The target is RimI, a ribosomal-protein-alanine N-acetyltransferase from Chloroflexus: MREDDIPAVQVIERQSQMTPWSAQTYRREIQNRQACRYVVARADTRPPNGTPPQPDYPLLLRMLQRLGLIGPSPDQRALIVGYGGIWLNETSGHITTIAVAPPHRRRGVGELILNALIDGAYELNAQYLSLEVRVSNLTAQRLYLKYGFRPVGQRAHYYIDNQEDALVMWTDPITTTSYKERLRELRRQLYERLRQQADQVVADNPSSGPSVG

The starting design is a 73-residue minibinder: SIHMKFKVEDLEIDAKVQPVEFGGRKYLIALILVRELGTKIKTPIPLILKIPYDFSEKEQKEEIREYIEQLLR

Structure prediction before any mutation:
Amino acid sequence: MREDDIPAVQVIERQSQMTPWSAQTYRREIQNRQACRYVVARADTRPPNGTPPQPDYPLLLRMLQRLGLIGPSPDQRALIVGYGGIWLNETSGHITTIAVAPPHRRRGVGELILNALIDGAYELNAQYLSLEVRVSNLTAQRLYLKYGFRPVGQRAHYYIDNQEDALVMWTDPITTTSYKERLRELRRQLYERLRQQADQVVADNPSSGPSVG
Amino acid sequence: SIHMKFKVEDLEIDAKVQPVEFGGRKYLIALILVRELGTKIKTPIPLILKIPYDFSEKEQKEEIREYIEQLLR
């Protein structure tokens, strides 16, 4: 993730159940190479050219639309489709976020980001992985369980927006041969699924149609 | 906590900034109420923004201003 990625990352943030970060909060994380790793996932295909005309709203209503509180968001066309971050808290690589733009969910993008953050944890010499996740987010919890995270606690009223509890999850040591072998097999399975998805898209969308244009 | 009030174009910004902790890290949280001058239009609930913990009152105000201005572009 670069500083010029921050505006596109903030679009995905607004489309997710997340407390927004200021641009300077992101810049500090990106610049802290000793303790942080931040990544983006980019689409292979470009969004359509041009921004759709925005309604001529009063200033506050335009702001509310940008925040996703009313109507369709004008920012839905970013090339960045997901992002994530990790920071080293003593011996634990703590995952701060994994977020995927709504049209790109359930296609392995979140799992790709998780794998990139695990590589970041090894670069930072972490011994464990940790995170908080909403108790209602069963899809993310299943992904984390698959990668060896286990529940170790719960934080009451952790999320400011709806006062939802957080599930606290940790791995066993990631430095063991056993974990590294598990990770290698999980990555092999992920890349095979992504390859099959790419082959299915090509089969479903032939390179030429009968139309002229 | 720090309270601040200022304008961005025709918007009146009223913000309360207080310390919070997430994931073992300290932040400032800004609770931001926005009202459009000359109308009855206002934010129905406070907007929330995470700011670096060590920001001064001046830096907090500028960060909130920049965030609001970005949303108006």

The site centres on target loop T19 to S22, which pairs backbone to backbone with binder strand 4. Around it lie the target's helical residues Q10, R14, Q24, T25, R28 and E29, strand residue W87, and loop residues Y158 and I160.

Nothing here is measured: structures and outcomes alike are computed. Each step changes the incumbent, the best binder so far, and is compared with it.

## Step 1

Change: V34M+D54S. Predicted hold on the target: looser. Binder V34 has no steady contact beforehand, while D54 forms a salt bridge with target R28. Serine lacks that charge, a plausible cost, but the variant cannot be placed reliably.

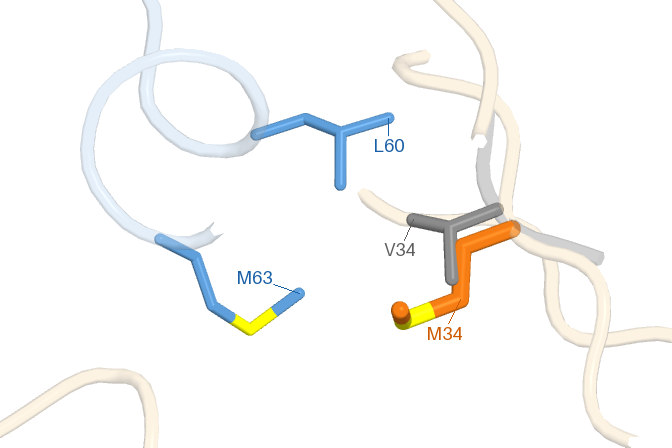
V34M beside target L60 and M63, with the old side chain gray, the new one orange and target residues blue. Only one of the repeated predictions is pictured each time, with dashes for its possible hydrogen bonds; the discussion ignores those that don't recur across predictions.

## Step 2

The computed outcome of R25K+P52D for target engagement is a loss. In the incumbent, R25 pairs with target E29 and lies against W87, while P52 rests on target Q24, T25 and R28. Lysine lacks arginine's flat guanidinium, and aspartate gives up proline's rigid ring. Either could matter; the new pose is uncertain.

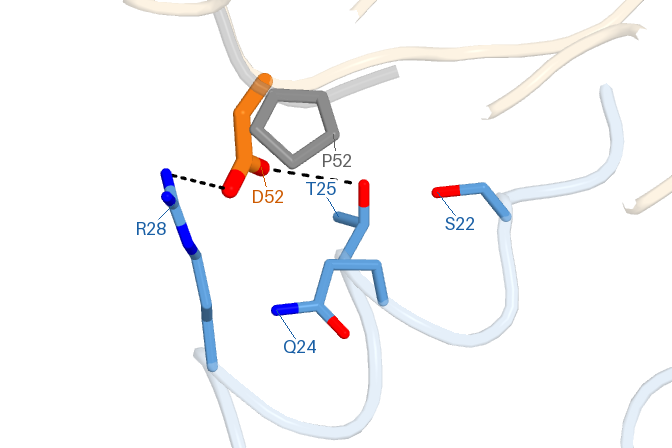
P52D with target S22, Q24, T25 and R28.

## Step 3

Should the binder carry E9D+L71K, its affinity is expected to fall. Binder E9 has no regular partner, but helix residue L71 leans on target R14. Lysine there may bring like charges together, though no dependable pose confirms it.

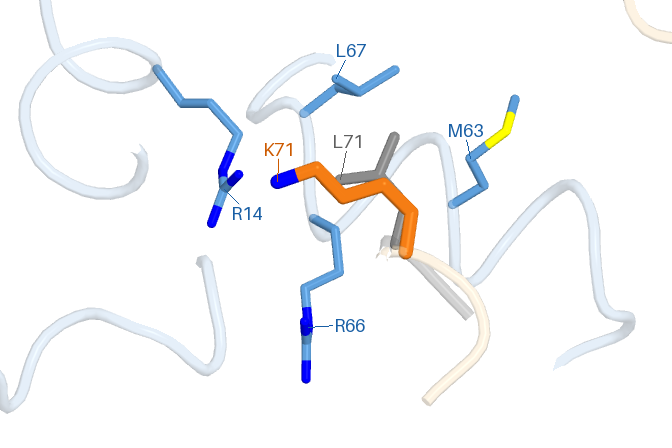
L71K overlaid on the incumbent's pose, near target R14, M63, R66 and L67.

## Step 4

With E36F+F55M, the binder is predicted to bind less strongly. Its E36, on strand 3, makes no lasting contact, and its loop residue F55 covers target Q24. Flexible methionine may replace that ring poorly, but the new contacts are unresolved and neither change is isolated.

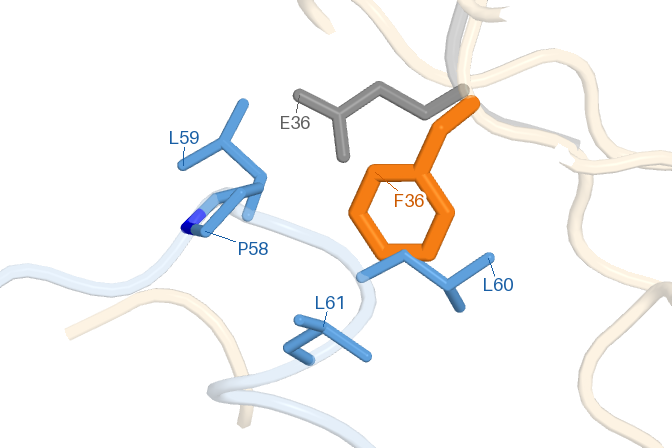
E36F overlaid on the incumbent's pose, near target P58 to L61.

## Step 5

Change: K50E+F55M. Modelled hold on the target: looser. Binder K50 lies against target T19 and W21, and its backbone hydrogen-bonds to P20, S22 and T25. Glutamate may suit this partly nonpolar spot less than lysine's long stem does. However, the pose is unsettled, and F55M could account for both this loss and the previous one.

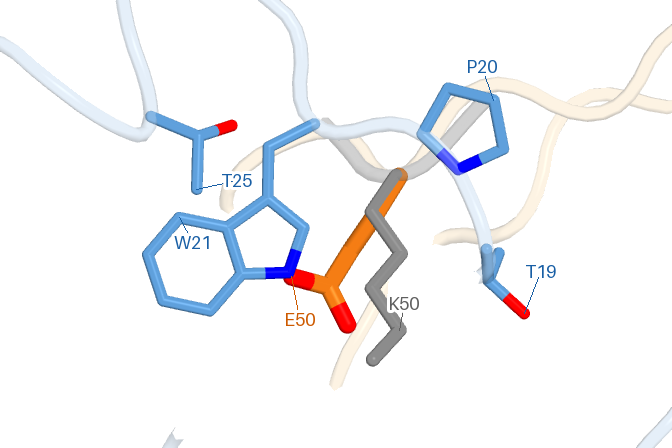
K50E overlaid on the incumbent's pose, with target T19, P20, W21 and T25.

## Step 6

For R25K+L71G, the predicted outcome is weaker engagement. Glycine removes the side chain that meets target R14 and tends to destabilize helices, while lysine again replaces the arginine facing target E29 and W87. Without a trustworthy pose, both remain suspects. The starting design is still the incumbent.

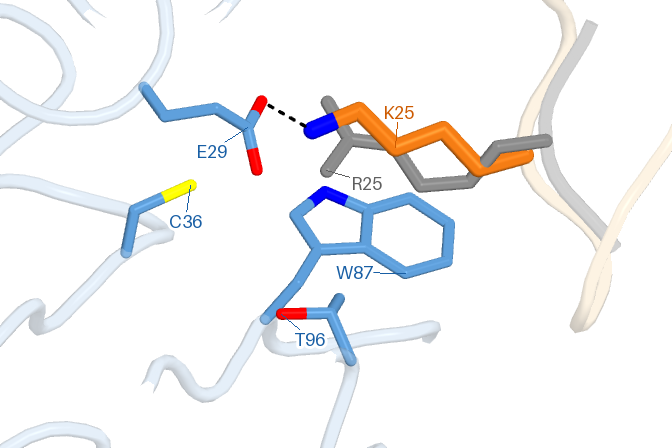
R25K with target E29, C36, W87 and T96.

## Step 7

Should the binder carry E36F+K50M, its predicted affinity rises sharply. Where glutamate had no steady partner, F36 meets L59, L60 and M63, a hydrophobic patch on a target helix. Binder M50 keeps the backbone hydrogen bonds and the packing against target T19 and W21, adding P20. Elsewhere, binder Y27 gains target W21, while binder F22 and I48 lose target I160 and T19, respectively.

Burial of nonpolar surface is a likely explanation. Since E36F lost alongside F55M, and K50M is untested alone, credit goes to the pair. Both carry forward.

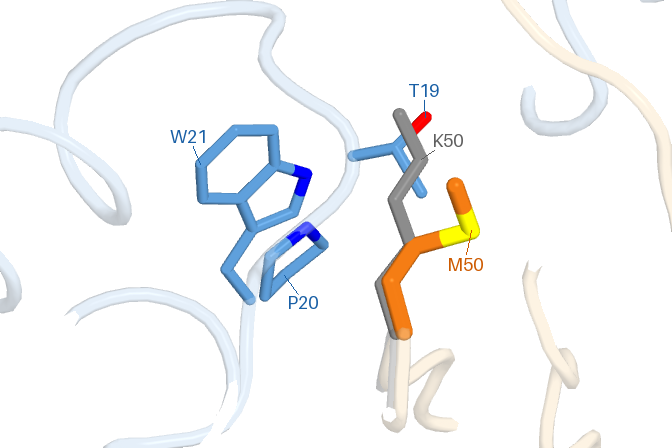
K50M with target T19, P20 and W21.

## Step 8

With Y27S+L72F, the binder is expected to bind far less strongly. Binder Y27 touches target W21 and T25, while L72 touches target L59 and makes a backbone hydrogen bond to R62. Neither replacement keeps a steady contact, and packing against target P20 shifts from binder M50 to I48. Serine is probably too short, and phenylalanine may be the wrong shape.

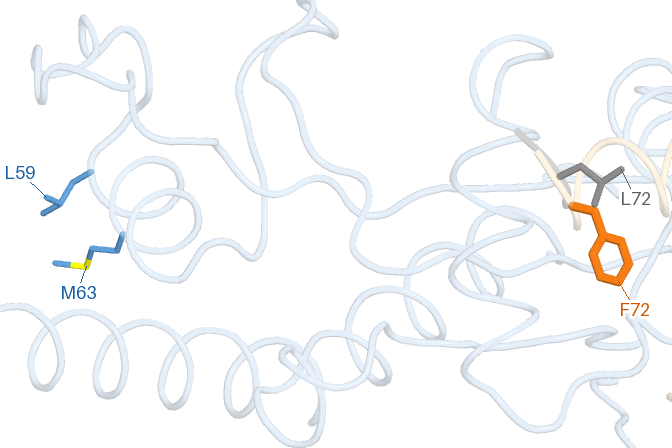
L72F with target L59 and M63.

## Step 9

Change: I51L+Q70T. Computed hold on the target: much looser. Binder I51 only grazes target S22 and T25, whereas Q70 hydrogen-bonds to target Q10. Threonine may not reach as far, and leucine may disturb strand 4, but the resulting arrangement is too uncertain to tell.

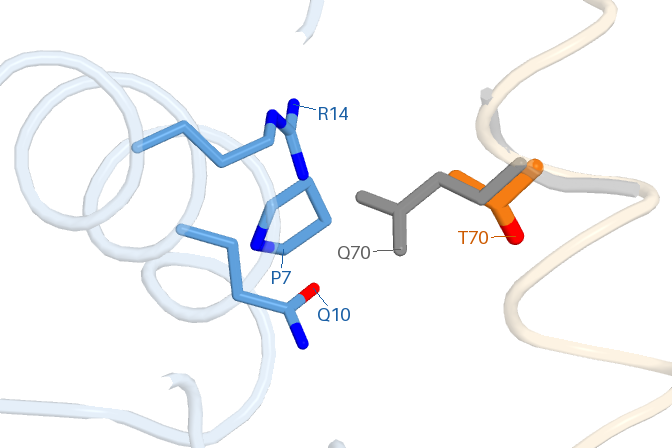
Q70T overlaid on the incumbent's pose, with target P7, Q10 and R14.

## Step 10

The modelled outcome of G23I+F36D for engagement is a large loss. Binder position 23 trades a backbone hydrogen bond to target Y158 for packing against W87 and H94. Binder D36 gives up target L59, L60 and M63, and binder Y27 loses target W21. This fits a carboxylate being unsuited to the hydrophobic patch, though G23I may share the blame.

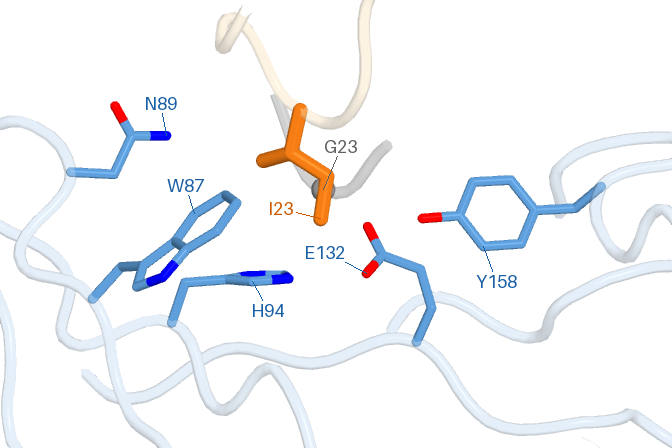
G23I with target W87, N89, H94, E132 and Y158.

## Step 11

Should the binder carry R25L+I51H, its computed affinity falls steeply. Leucine cannot keep the salt bridge to target E29, and histidine puts a polar ring beside binder M50 in the paired strand. These are inferences from the incumbent, as the variant has no clear placement.

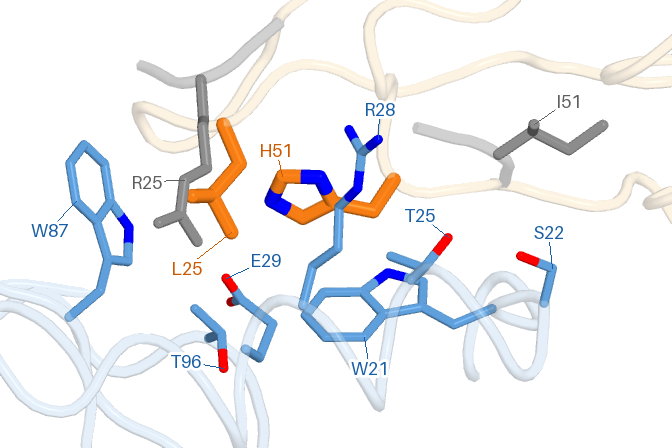
R25L+I51H overlaid on the incumbent's pose, with target residues including S22, T25, E29 and W87.

## Step 12

With G24Y+P52W, the binder is predicted to bind much less strongly. Its G24 just brushes target W87, and its P52 sits against target Q24, T25 and R28. Large aromatics may crowd the interface or reshape these loops, although where they end up is unclear.

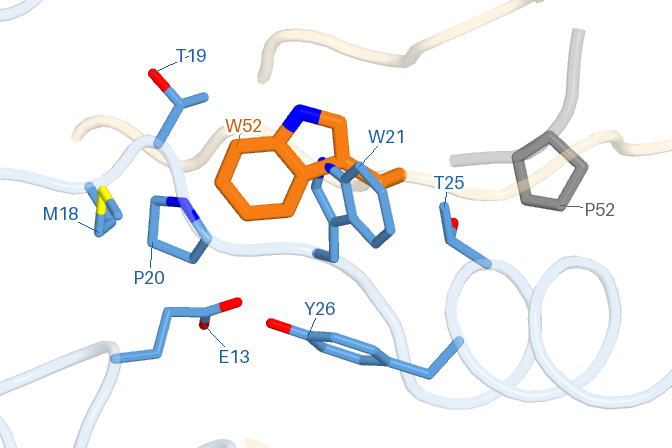
P52W overlaid on the incumbent's pose, with target residues including W21, T25 and Y26.

## Step 13

Change: V20Y+I48N. Predicted hold on the target: tighter. On binder strand 2, V20 has no steady contact, and Y20 only skims target Y158 and I160. Binder I48 packs against target I160, whereas N48 lightly touches T19, P20 and I160. Binder M50 also loses its packing against target P20. These contacts do not explain the gain. Both changes carry forward.

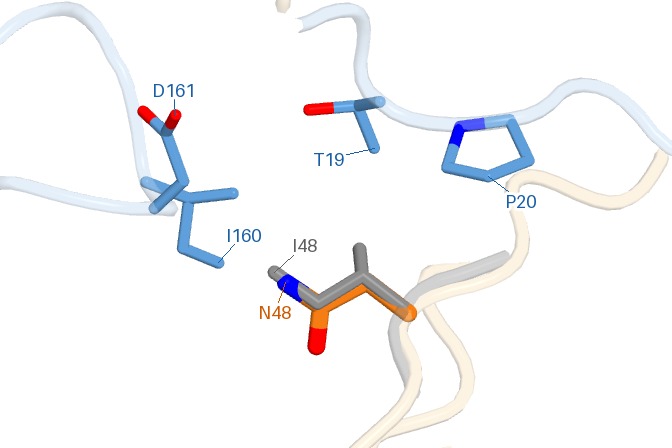
I48N with target T19, P20, I160 and D161.

## Step 14

The expected outcome of V34M+E63K for engagement is a heavy loss. In this incumbent, V34 contacts target M63, while helix residue E63 hydrogen-bonds to target S22 and the backbone of A23 and Q24. A carboxylate suits the exposed amides at the start of a helix, and lysine cannot accept those bonds. The pose is doubtful, however, and V34M also appears in an earlier loss.

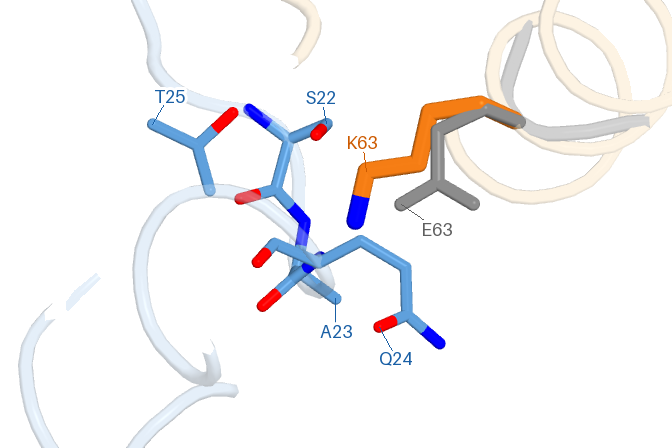
E63K overlaid on the incumbent's pose, with target S22 to T25.

## Step 15

Should the binder carry R25W+E63Y, its predicted affinity drops greatly. Bulky aromatics replace the charged partners of target E29 and of S22 to Q24. Disruption of either polar contact is plausible, but no reliable complex emerges to check it.

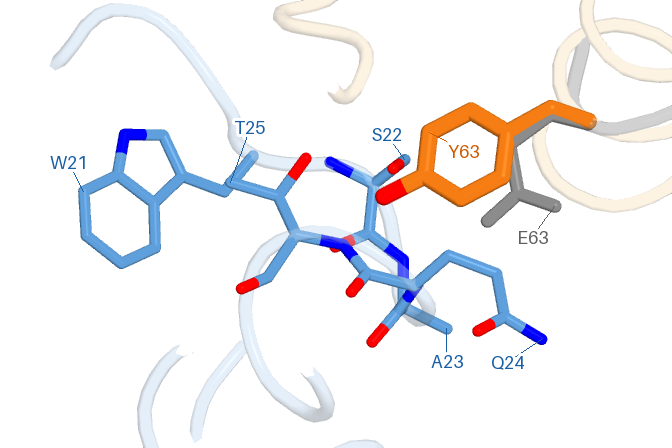
E63Y overlaid on the incumbent's pose, with target W21 to T25.

## Best design and target preferences

The best design carries V20Y+E36F+I48N+K50M, and its predicted binding ranks far above that of the start: SIHMKFKVEDLEIDAKVQPYEFGGRKYLIALILVRFLGTKIKTPIPLNLMIPYDFSEKEQKEEIREYIEQLLR

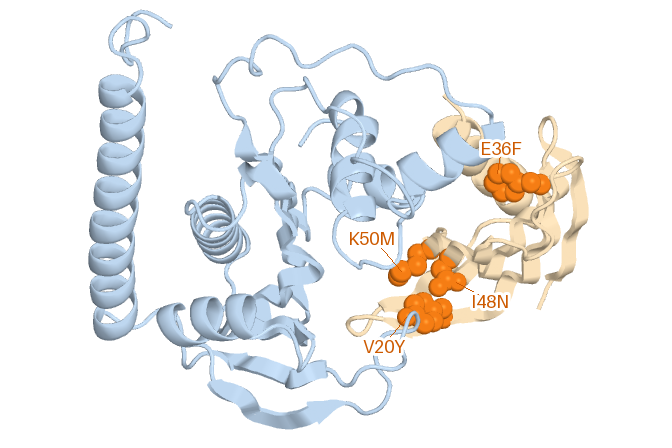
The final complex, with the target pale blue, the binder pale orange and side chains that differ from the start as orange spheres.

The predictions favor a binder that pairs its backbone with target P20 and S22 at position 50 and covers the target's hydrophobic helix from L59 to L67. Methionine at binder position 50 together with phenylalanine at 36 serves this well, and binder L11, V34, I41, I45, L47, L71 and L72 complete the nonpolar cover. Binder Y20 and N48 are favored as a pair, for no evident contact reason.

Around that core, the favored design keeps polar partners matched: binder R25 with target E29, D54 with target R28, E63 with target S22 to Q24, and Q70 with target Q10. It also retains rings at binder Y27, P52 and F55, and glycines at 23 and 24.

The predictions argue against acidic residues at binder positions 36 and 50, bulk in the glycine loop or at 52, and replacing R25, E63 or the leucines at 71 and 72. Because every change comes paired with another, each single-position preference remains an inference.